Mutational analysis of a nanobody designed against a DUF2750 domain protein

Target, a DUF2750 domain-containing protein from Pseudomonadota: MKVNPKQIQAVLTLSPERRFEHFLKVVTDQELVWGLYHDGWAMAADDEGVPAFPLWPREEYAELNAIGEWESFTPKSISLADLMGEFLPGFQEKQMLPCIFLTPGGRGLTPTVEQLREAINAELQRY

Starting binder, a nanobody (VHH): DVQLVESGGGLVQPGGSLRLSCAASESSISGLIAAWYRQGPGEQRELVAVIFVYDYKRYADSVKGRFTISRDNAKNMVYLLMSNLRPEDTAVYYCNRGANSPWGQGTQVTVSS

Modelled complex:
């Protein structure tokens, strides 16, 4: 159930593109994604200042990012159904991007909502 | 997520000013983003201004230098100070915390001579 420390370290050293692939596999298998929450969801920004919603494939990875401005935030799960049916449409409506697998001191990928939806749907077809 | 309540809209002449208010009575807005959107007649809702956790602020190009977003954590309030208003600023203004947060009723701003 929990990810061991060596596995965490190995995943964190992957490129953002590889972390995105890992994200897709874990999220479609577990049917959960994780954000950080404290009376509302944590939000980041891309290089242009566009609001970006950070998403992680597991609680442990989200928790690692509960530092600095987010130190009072805790991981909170979102079902894959809610991600696809409620959150992704909401991001598009609110001109926000998903931010996939942000790491401490690093960057996450910020695909468009449509790119993420297509990637998740493609991964789901493999089951 | 708690629905936010907008107020402070009204009729103003070009070049005038208004301050919009956004309240959340039952939960803290400290440490969260807040954003102002607007929707003009026949248009899609557009993002106008964002205030982030450490009060970093971003504005749409169309309002830079004229609008100021701010936050008062003690009062649990977010504000949008609009200066040098123009007819194209006429819209219903909404505040929102992003993600899946529900929209409020908004507050109408009308800029007309």
């Amino acid at each position: 159930m929990k990810v061991n420390p060596k596995q965490i370290q190995a995943v964190l050293t992957l490129s953002p593109e590889r972390r995105f692939e890992h994200f897709l596999k874990v999220v479609t298998d577990q049917e959960l994604v994780w954000g950080l929450y404290h009376d509302g969801w944590a939000m980041a920004a891309d290089d242009e200042g566009v609001p970006a919603f950070p998403l992680w494939p597991r609680e442990e990875y989200a928790e690692l990012n509960a530092i600095g401005e987010w130190e009072s935030f805790t991981p909170k799960s979102i079902s894959l159904a809610d991600l696809m049916g409620e959150f992704l449409p909401g991001f598009q409506e609110k001109q926000m991007l998903p931010c996939i697998f942000l790491t401490p001191g690093g960057r996450g990928l910020t695909p468009t909502v449509e790119q993420l939806r297509e990637a998740i749907n493609a991964e789901l077809q493999r089951y | 997520d708690v629905q936010l309540v907008e107020s402070g809209g009204g009729l103003v002449q070009p070049g005038g000013s208004l301050r919009l208010s956004c309240a959340a009575s039952e939960s803290s807005i400290s440490g969260l983003i807040a954003a102002w959107y607007r929707q003009g007649p026949g248009e899609q809702r557009e993002l106008v201004a964002v205030i982030f956790v450490y009060d970093y602020k971003r504005y749409a190009d169309s309002v830079k230098g004229r609008f100021t977003i701010s936050r008062d954590n003690a009062k649990n309030m977010v504000y949008l100070l609009m200066s040098n208003l123009r007819p194209e600023d006429t819209a219903v203004y909404y505040c929102n915390r992003g993600a899946n947060s529900p929209w409020g009723q908004g507050t109408q701003v009308t800029v007309s001579s």

The site spanned a helical stretch of the target from Glu86 to Lys94, strand residues including Ala45, Gly49, Pro51 and Phe53, and several loops. In the starting binder, CDR3 and nearby framework residues met the helical stretch, CDR2 lay against the strands and target Glu69, and CDR1 touched target Gly40, Met43 and Phe73. Numbering runs sequentially along each chain and follows no antibody scheme.

All structures and binding effects were computed, and none has been tested experimentally. Each trial added mutations to the incumbent, the best design up to that point, and was compared with it.

Trial 1. F52Y/R58K, compared with the starting design, was predicted to reduce affinity sharply. In CDR2, Phe52 had packed on target Ala45 and Pro51, while Arg58 had hydrogen-bonded to the backbone of target Glu48 and rested on Gly49. The variant gave no reliable binding geometry, so its contacts could not be assessed. An added hydroxyl may have suited the nonpolar patch poorly, or lysine may have replaced arginine inadequately. The starting design was kept.

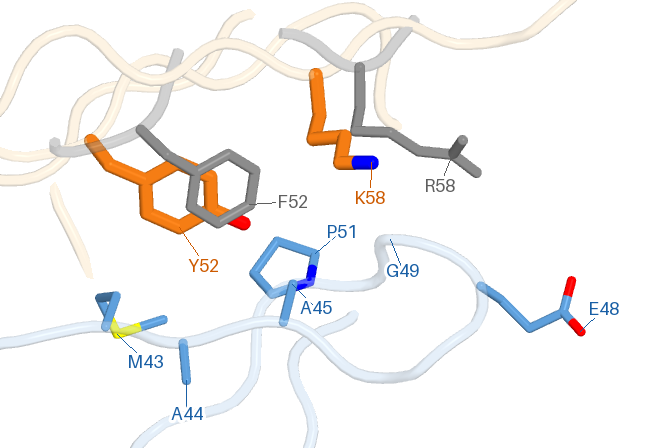
F52Y/R58K near target Ala45, Glu48, Gly49 and Pro51, with old side chains in gray, new ones in orange and target residues in blue. In every panel, a dashed line is a polar contact in that particular model; the description keeps to bonds found in a majority of the models.

Trial 2. With F52I/N100Y, engagement with the target likely faded greatly. Isoleucine removed the flat ring that had covered target Ala45 and Pro51. In CDR3, a bulky tyrosine replaced Asn100, which had hydrogen-bonded to target Glu86 and packed on it and Phe87. The complex could not be modeled with confidence, leaving either mutation a possible cause, and neither was retained.

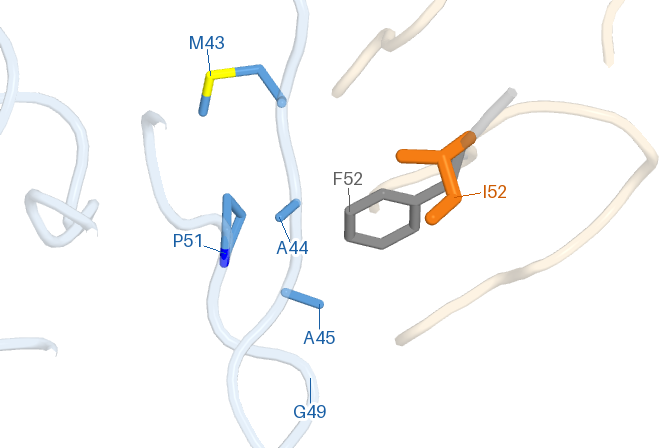
F52I, with the variant laid onto the earlier design's pose, near target Met43, Ala45 and Pro51.

Trial 3. F52Y/R58Q was flagged for a large predicted loss of affinity. Glutamine kept hydrogen-bonding capacity at binder position 58 but removed the positive charge near target Glu48. Again no dependable pose emerged. The similar results with lysine and glutamine cast suspicion on the shared Tyr52, although both might simply have been poor substitutes for Arg58. The incumbent was unchanged.

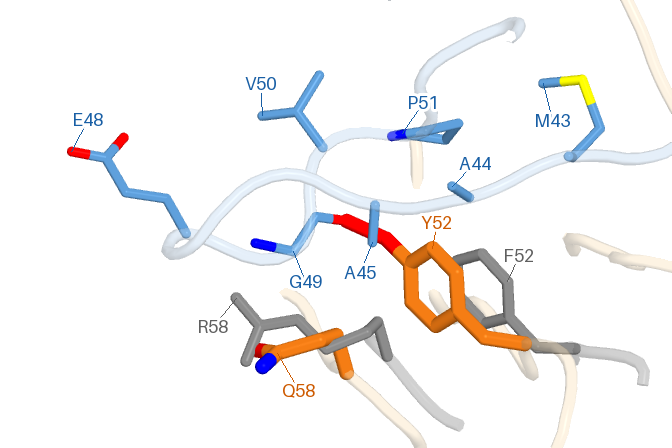
F52Y/R58Q near target Ala45, Glu48, Gly49 and Pro51.

Trial 4. Under G31F/F52I, predicted binding was far worse. Gly31 in CDR1 had only grazed target Phe73, and phenylalanine added bulk there while restricting the backbone. The variant's placement on the target was too uncertain to interpret. Both Ile52 variants had now fared badly with different partner mutations, suggesting that hydrophobicity alone could not replace the ring of Phe52. The pair was discarded.

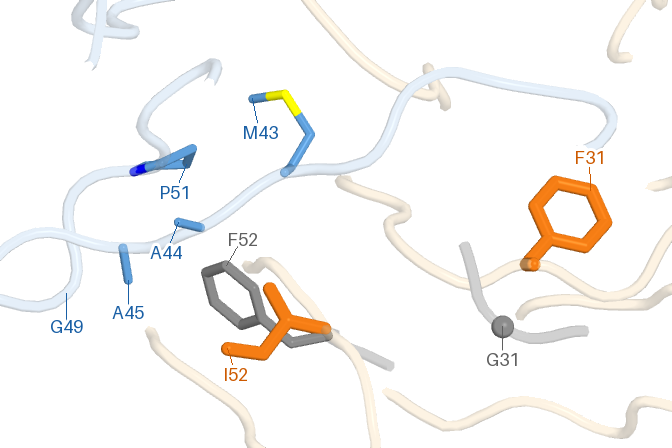
F52I/G31F, with the variant laid onto the earlier design's pose, near target Ala44, Ala45 and Pro51.

Trial 5. For binding to the target, R58N/A99P was predicted to be strongly beneficial. Ala99 in CDR3 had packed on target Phe53 and Phe87. Pro99 kept these contacts and the backbone hydrogen bond to target Lys94, and also reached Gly90, Phe91 and Met96. Its ring plausibly filled this hydrophobic pocket more completely while stiffening the loop. The shorter Asn58 hydrogen-bonded to the backbone of target Gly49 as well as Glu48. Elsewhere, binder Tyr56 gained packing on target Ala45, and the backbone of binder Gly98 bonded to target Lys94. The two contributions could not be separated, and both mutations entered the new incumbent.

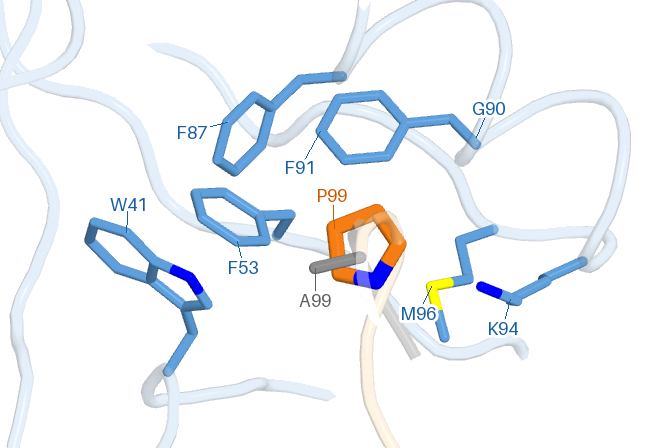
A99P among target Phe53, Phe87, Gly90, Phe91, Lys94 and Met96.

Trial 6. When P99A/S101A was made in this binder, predicted binding went down steeply. Ala99 still touched target Phe53 and Phe91 but lost Phe87, Gly90 and Met96. Both mutated CDR3 positions kept their backbone hydrogen bonds to target Lys94. CDR2 also loosened, as Val50 left target Pro51, Tyr56 left target Ala45, and Asn58 lost its bond to target Gly49. Poorer filling of the pocket seemed the likeliest cause, though the missing Ser101 hydroxyl could have contributed. Pro99 and Ser101 were kept.

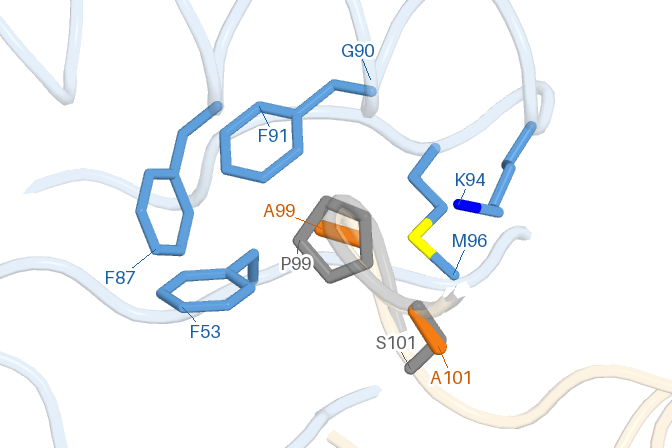
P99A/S101A near target Phe53, Phe87, Phe91, Lys94 and Met96.

Trial 7. I33L/P99G, compared with the incumbent, was predicted to reduce affinity greatly. In CDR1, Leu33 kept the contact that isoleucine had made with target Met43 and added Pro51. Gly99, however, lost all packing in the pocket and retained only its backbone bond to target Lys94. Binder Gly98 lost its own bond to that lysine, and binder Val50 and Tyr56 again lost their strand contacts. Together with trial 6, this suggested that Pro99 helped to seat the wider interface. The variant was not adopted.

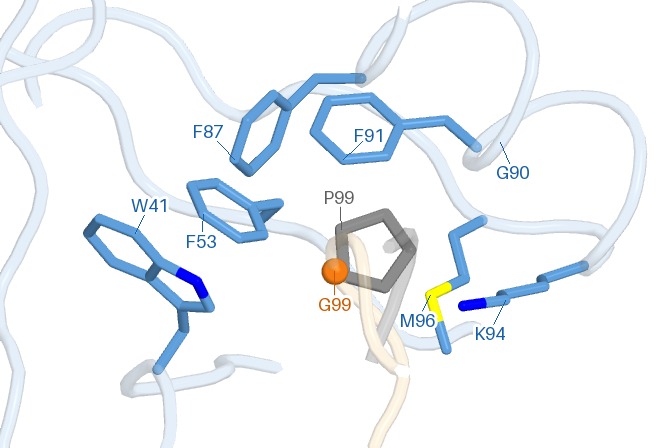
P99G near target Phe53, Phe87, Phe91, Lys94 and Met96.

Trial 8. The S27R/F52S variant's engagement with the target likely weakened substantially. Arg27 in CDR1 formed a salt bridge with target Asp39, where serine had made no stable contact, and the backbone of binder Gly31 bonded to target Trp70. Ser52, however, only brushed target Ala45, whereas phenylalanine had covered Ala44, Ala45 and Pro51. Binder Leu32 and Tyr56 also lost packing, and binder Tyr54 lost its bond to the backbone of target Glu69. The new polar contacts apparently could not offset the loss of the aromatic ring. The incumbent stood.

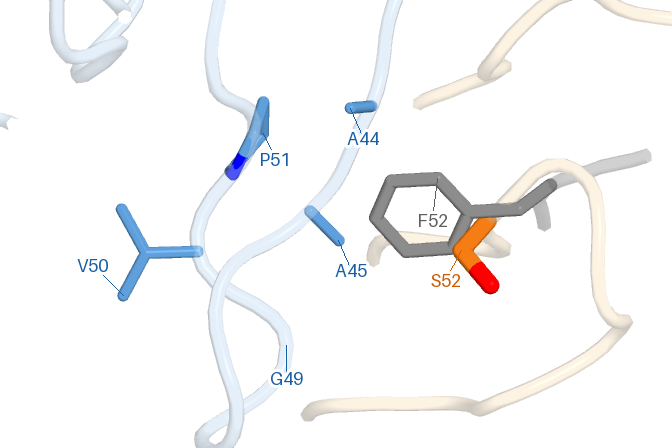
F52S near target Ala44, Ala45 and Pro51.

Trial 9. N58D/G98Q was flagged for a major drop in computed affinity. Asp58 lost the hydrogen bonds to the backbone of target Glu48 and Gly49 and scarcely reached either residue. Unlike asparagine, aspartate cannot ordinarily donate a side-chain hydrogen bond, and its charge may have been repelled by Glu48. In CDR3, Gln98 packed on target Gly40 and Trp41 and bonded to the Trp41 backbone, but gave up the bond that glycine had made to target Lys94. Binder Tyr56 also left target Ala45. Either mutation could have been responsible, and both were dropped.

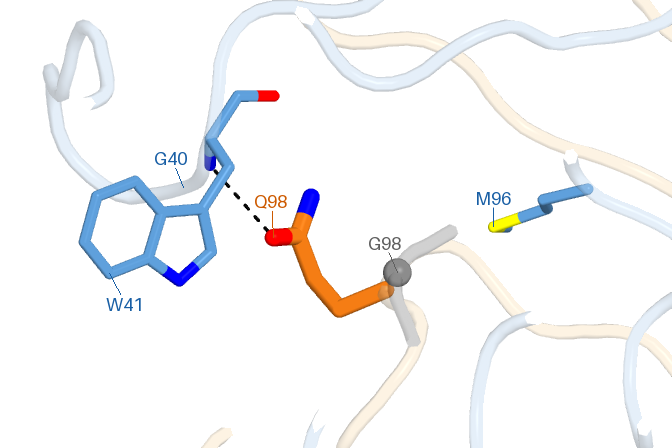
G98Q near target Gly40, Trp41 and Met96.

Trial 10. Under G31S/N96G, modeled binding was worse. Asn96 in CDR3 had packed on target Lys94, and glycine made no lasting contact in its place. Ser31 lost the marginal contact of Gly31 with target Phe73. The backbone of framework Leu47 gained a bond to target Gln95, but binder Val53 came away from target Glu69. Reduced packing around Lys94 was a plausible, though unproven, explanation. The incumbent was retained.

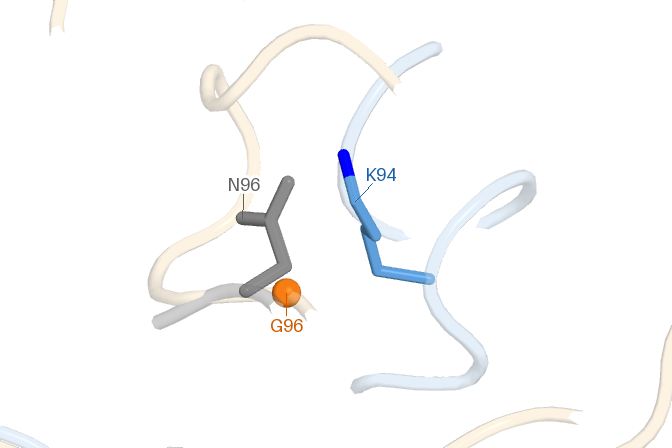
N96G beside target Lys94.

Trial 11. For binding to the target, I29S/N100I was computed to be beneficial. Ile100 gave up the hydrogen bond from asparagine to target Glu86 but still packed on Glu86 and Phe87, so that bond appeared dispensable. In CDR1, Ser29 lightly touched target His38 and Phe73, where isoleucine had made no persistent contact. A branched, nonpolar side chain may have suited Phe87 better, but the contacts did not clearly explain the gain. Both mutations were carried forward.

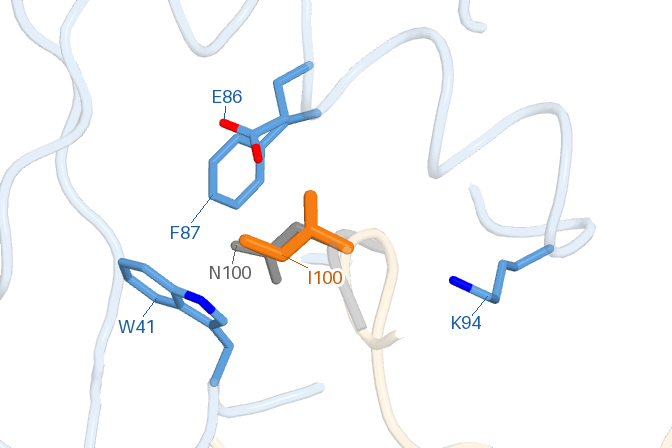
N100I near target Glu86, Phe87 and Lys94.

Trial 12. When F52L/N58F was introduced, expected binding went down sharply. Phe52 had by then covered target Ala44, Ala45, Gly49, Val50 and Pro51, whereas Leu52 held no stable contact. Phe58 still rested on target Gly49 but could not hydrogen-bond to its backbone or that of Glu48. Binder Tyr56 lost its packing on target Ala45 and Gly49. CDR2 thus lost both its aromatic packing and its polar attachment to the strands, and either loss could have mattered. The variant was set aside.

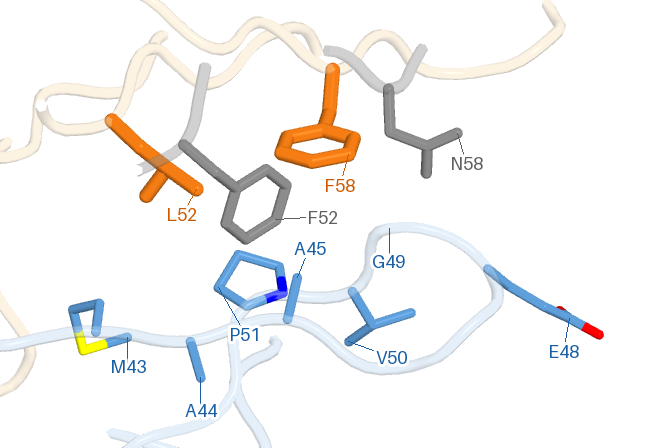
F52L/N58F near target Ala44, Ala45, Glu48, Gly49 and Pro51.

Trial 13. I33F/Y54N, compared with the incumbent, was predicted to enhance affinity. Ile33 had touched only target Met43, while the larger Phe33 also reached Pro51 and Met96, apparently linking the nonpolar patches occupied by binder Phe52 and Pro99. In CDR2, Asn54 still packed on target Glu69 and hydrogen-bonded to its side chain, whereas tyrosine had bonded to its backbone. Binder Phe52 exchanged target Gly49 for Met43, and binder Leu32 moved from target Gly40 to Asp39. Either mutation could have helped, and the pair defined the new incumbent.

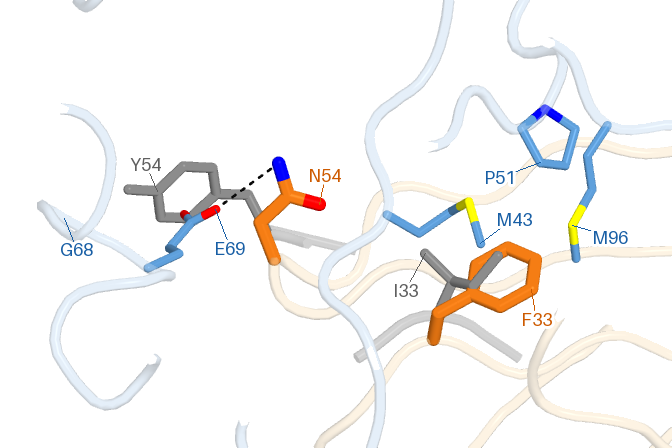
I33F/Y54N near target Met43, Pro51, Glu69 and Met96.

Trial 14. The L32G/Y56I variant's engagement with the target likely remained steady. Gly32 in CDR1 lost the packing of leucine on target Asp39 and Phe73, and Ile56 in CDR2 lost that of tyrosine on target Ala45 and Gly49. Binder Asn54 also lost its hydrogen bond to target Glu69. The contacts did not account for the unchanged result, which suggested that these interactions contributed little overall. The incumbent stayed in place.

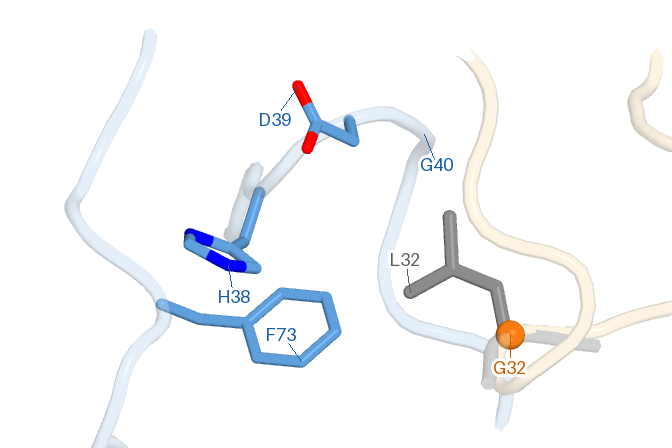
L32G near target His38, Asp39, Gly40 and Phe73.

Trial 15. S28G/I100T was flagged as a probable neutral change in predicted affinity. Neither serine nor glycine at CDR1 position 28 made a lasting target contact. Thr100 packed on target Glu86 and Phe87, as isoleucine had. Both side chains branch at the beta carbon, so shape may have mattered more here than a fully nonpolar surface. With no clear gain, the mutations were not adopted.

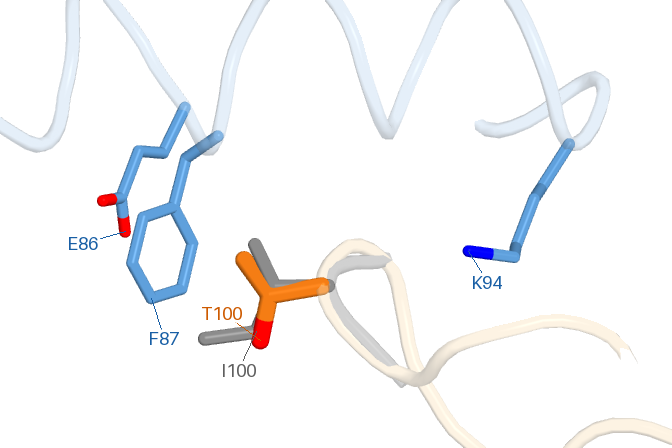
I100T near target Glu86, Phe87 and Lys94.

Trial 16. Under F33L/I100S, predicted binding was worse. Leu33 kept target Met43 and Pro51 but fell short of Met96, and the unbranched Ser100 kept target Glu86 but lost Phe87. Binder Phe52 also lost target Met43. Binder Leu32 regained target Gly40 and binder Asn96 hydrogen-bonded to target Lys94, evidently without compensating. Both mutations withdrew packing from the rim of the Pro99 pocket, which probably explained the decline. The incumbent was kept.

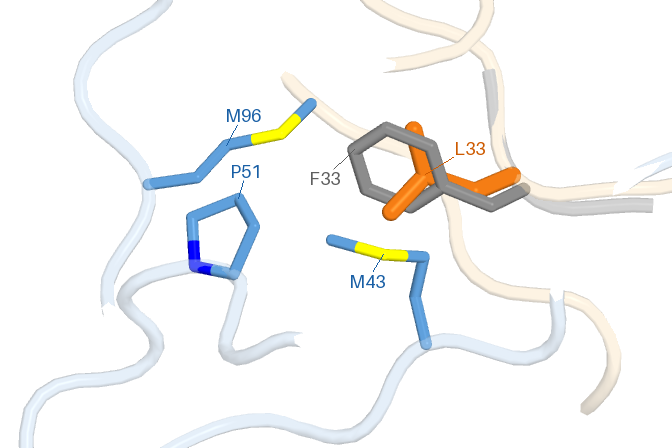
F33L near target Met43, Pro51 and Met96.

The best design overall came from trial 13 and carried I29S/I33F/Y54N/R58N/A99P/N100I. It was predicted to bind far better than the starting design, and its interface was modeled with confidence.

Final binder: DVQLVESGGGLVQPGGSLRLSCAASESSSSGLFAAWYRQGPGEQRELVAVIFVNDYKNYADSVKGRFTISRDNAKNMVYLLMSNLRPEDTAVYYCNRGPISPWGQGTQVTVSS

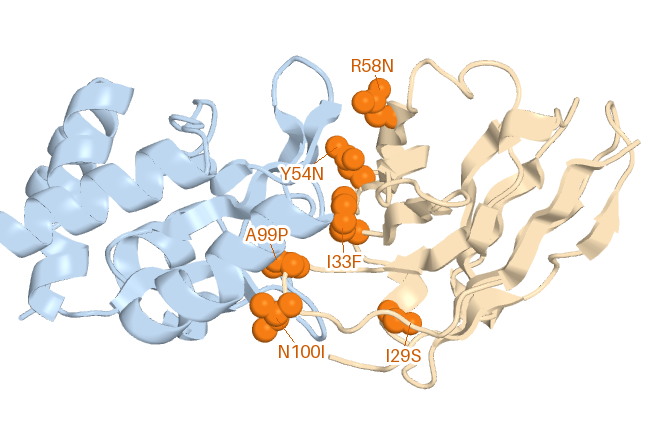
The whole final complex, with the target in pale blue, the binder in pale orange and side chains that differ from the start as orange spheres.

Because mutations were always paired, preferences at single positions remain inferences. The predictions favored close packing across the target's connected nonpolar surface: proline at binder position 99 against target Phe53, Phe87, Phe91 and Met96, phenylalanine at 52 over target Ala44, Ala45 and Pro51, and phenylalanine at 33 spanning target Met43, Pro51 and Met96. They also favored a beta-branched residue at 100, isoleucine or threonine, against target Phe87, and asparagine at 58 to bond with the backbone of target Glu48 and Gly49. Target Lys94 was held by the backbone of binder residues 98, 99 and 101, with Asn96 and framework Tyr37 and Trp103 around it. Binder positions 28, 32 and 56 appeared more tolerant.

The predictions argued against replacing Phe52 with tyrosine, isoleucine, leucine or serine, shrinking Pro99, or putting aspartate or phenylalanine at 58. More tentatively, they disfavored glycine at 96, glutamine at 98, serine or tyrosine at 100, and leucine in place of Phe33. New polar contacts elsewhere did not rescue variants that had lost central hydrophobic packing.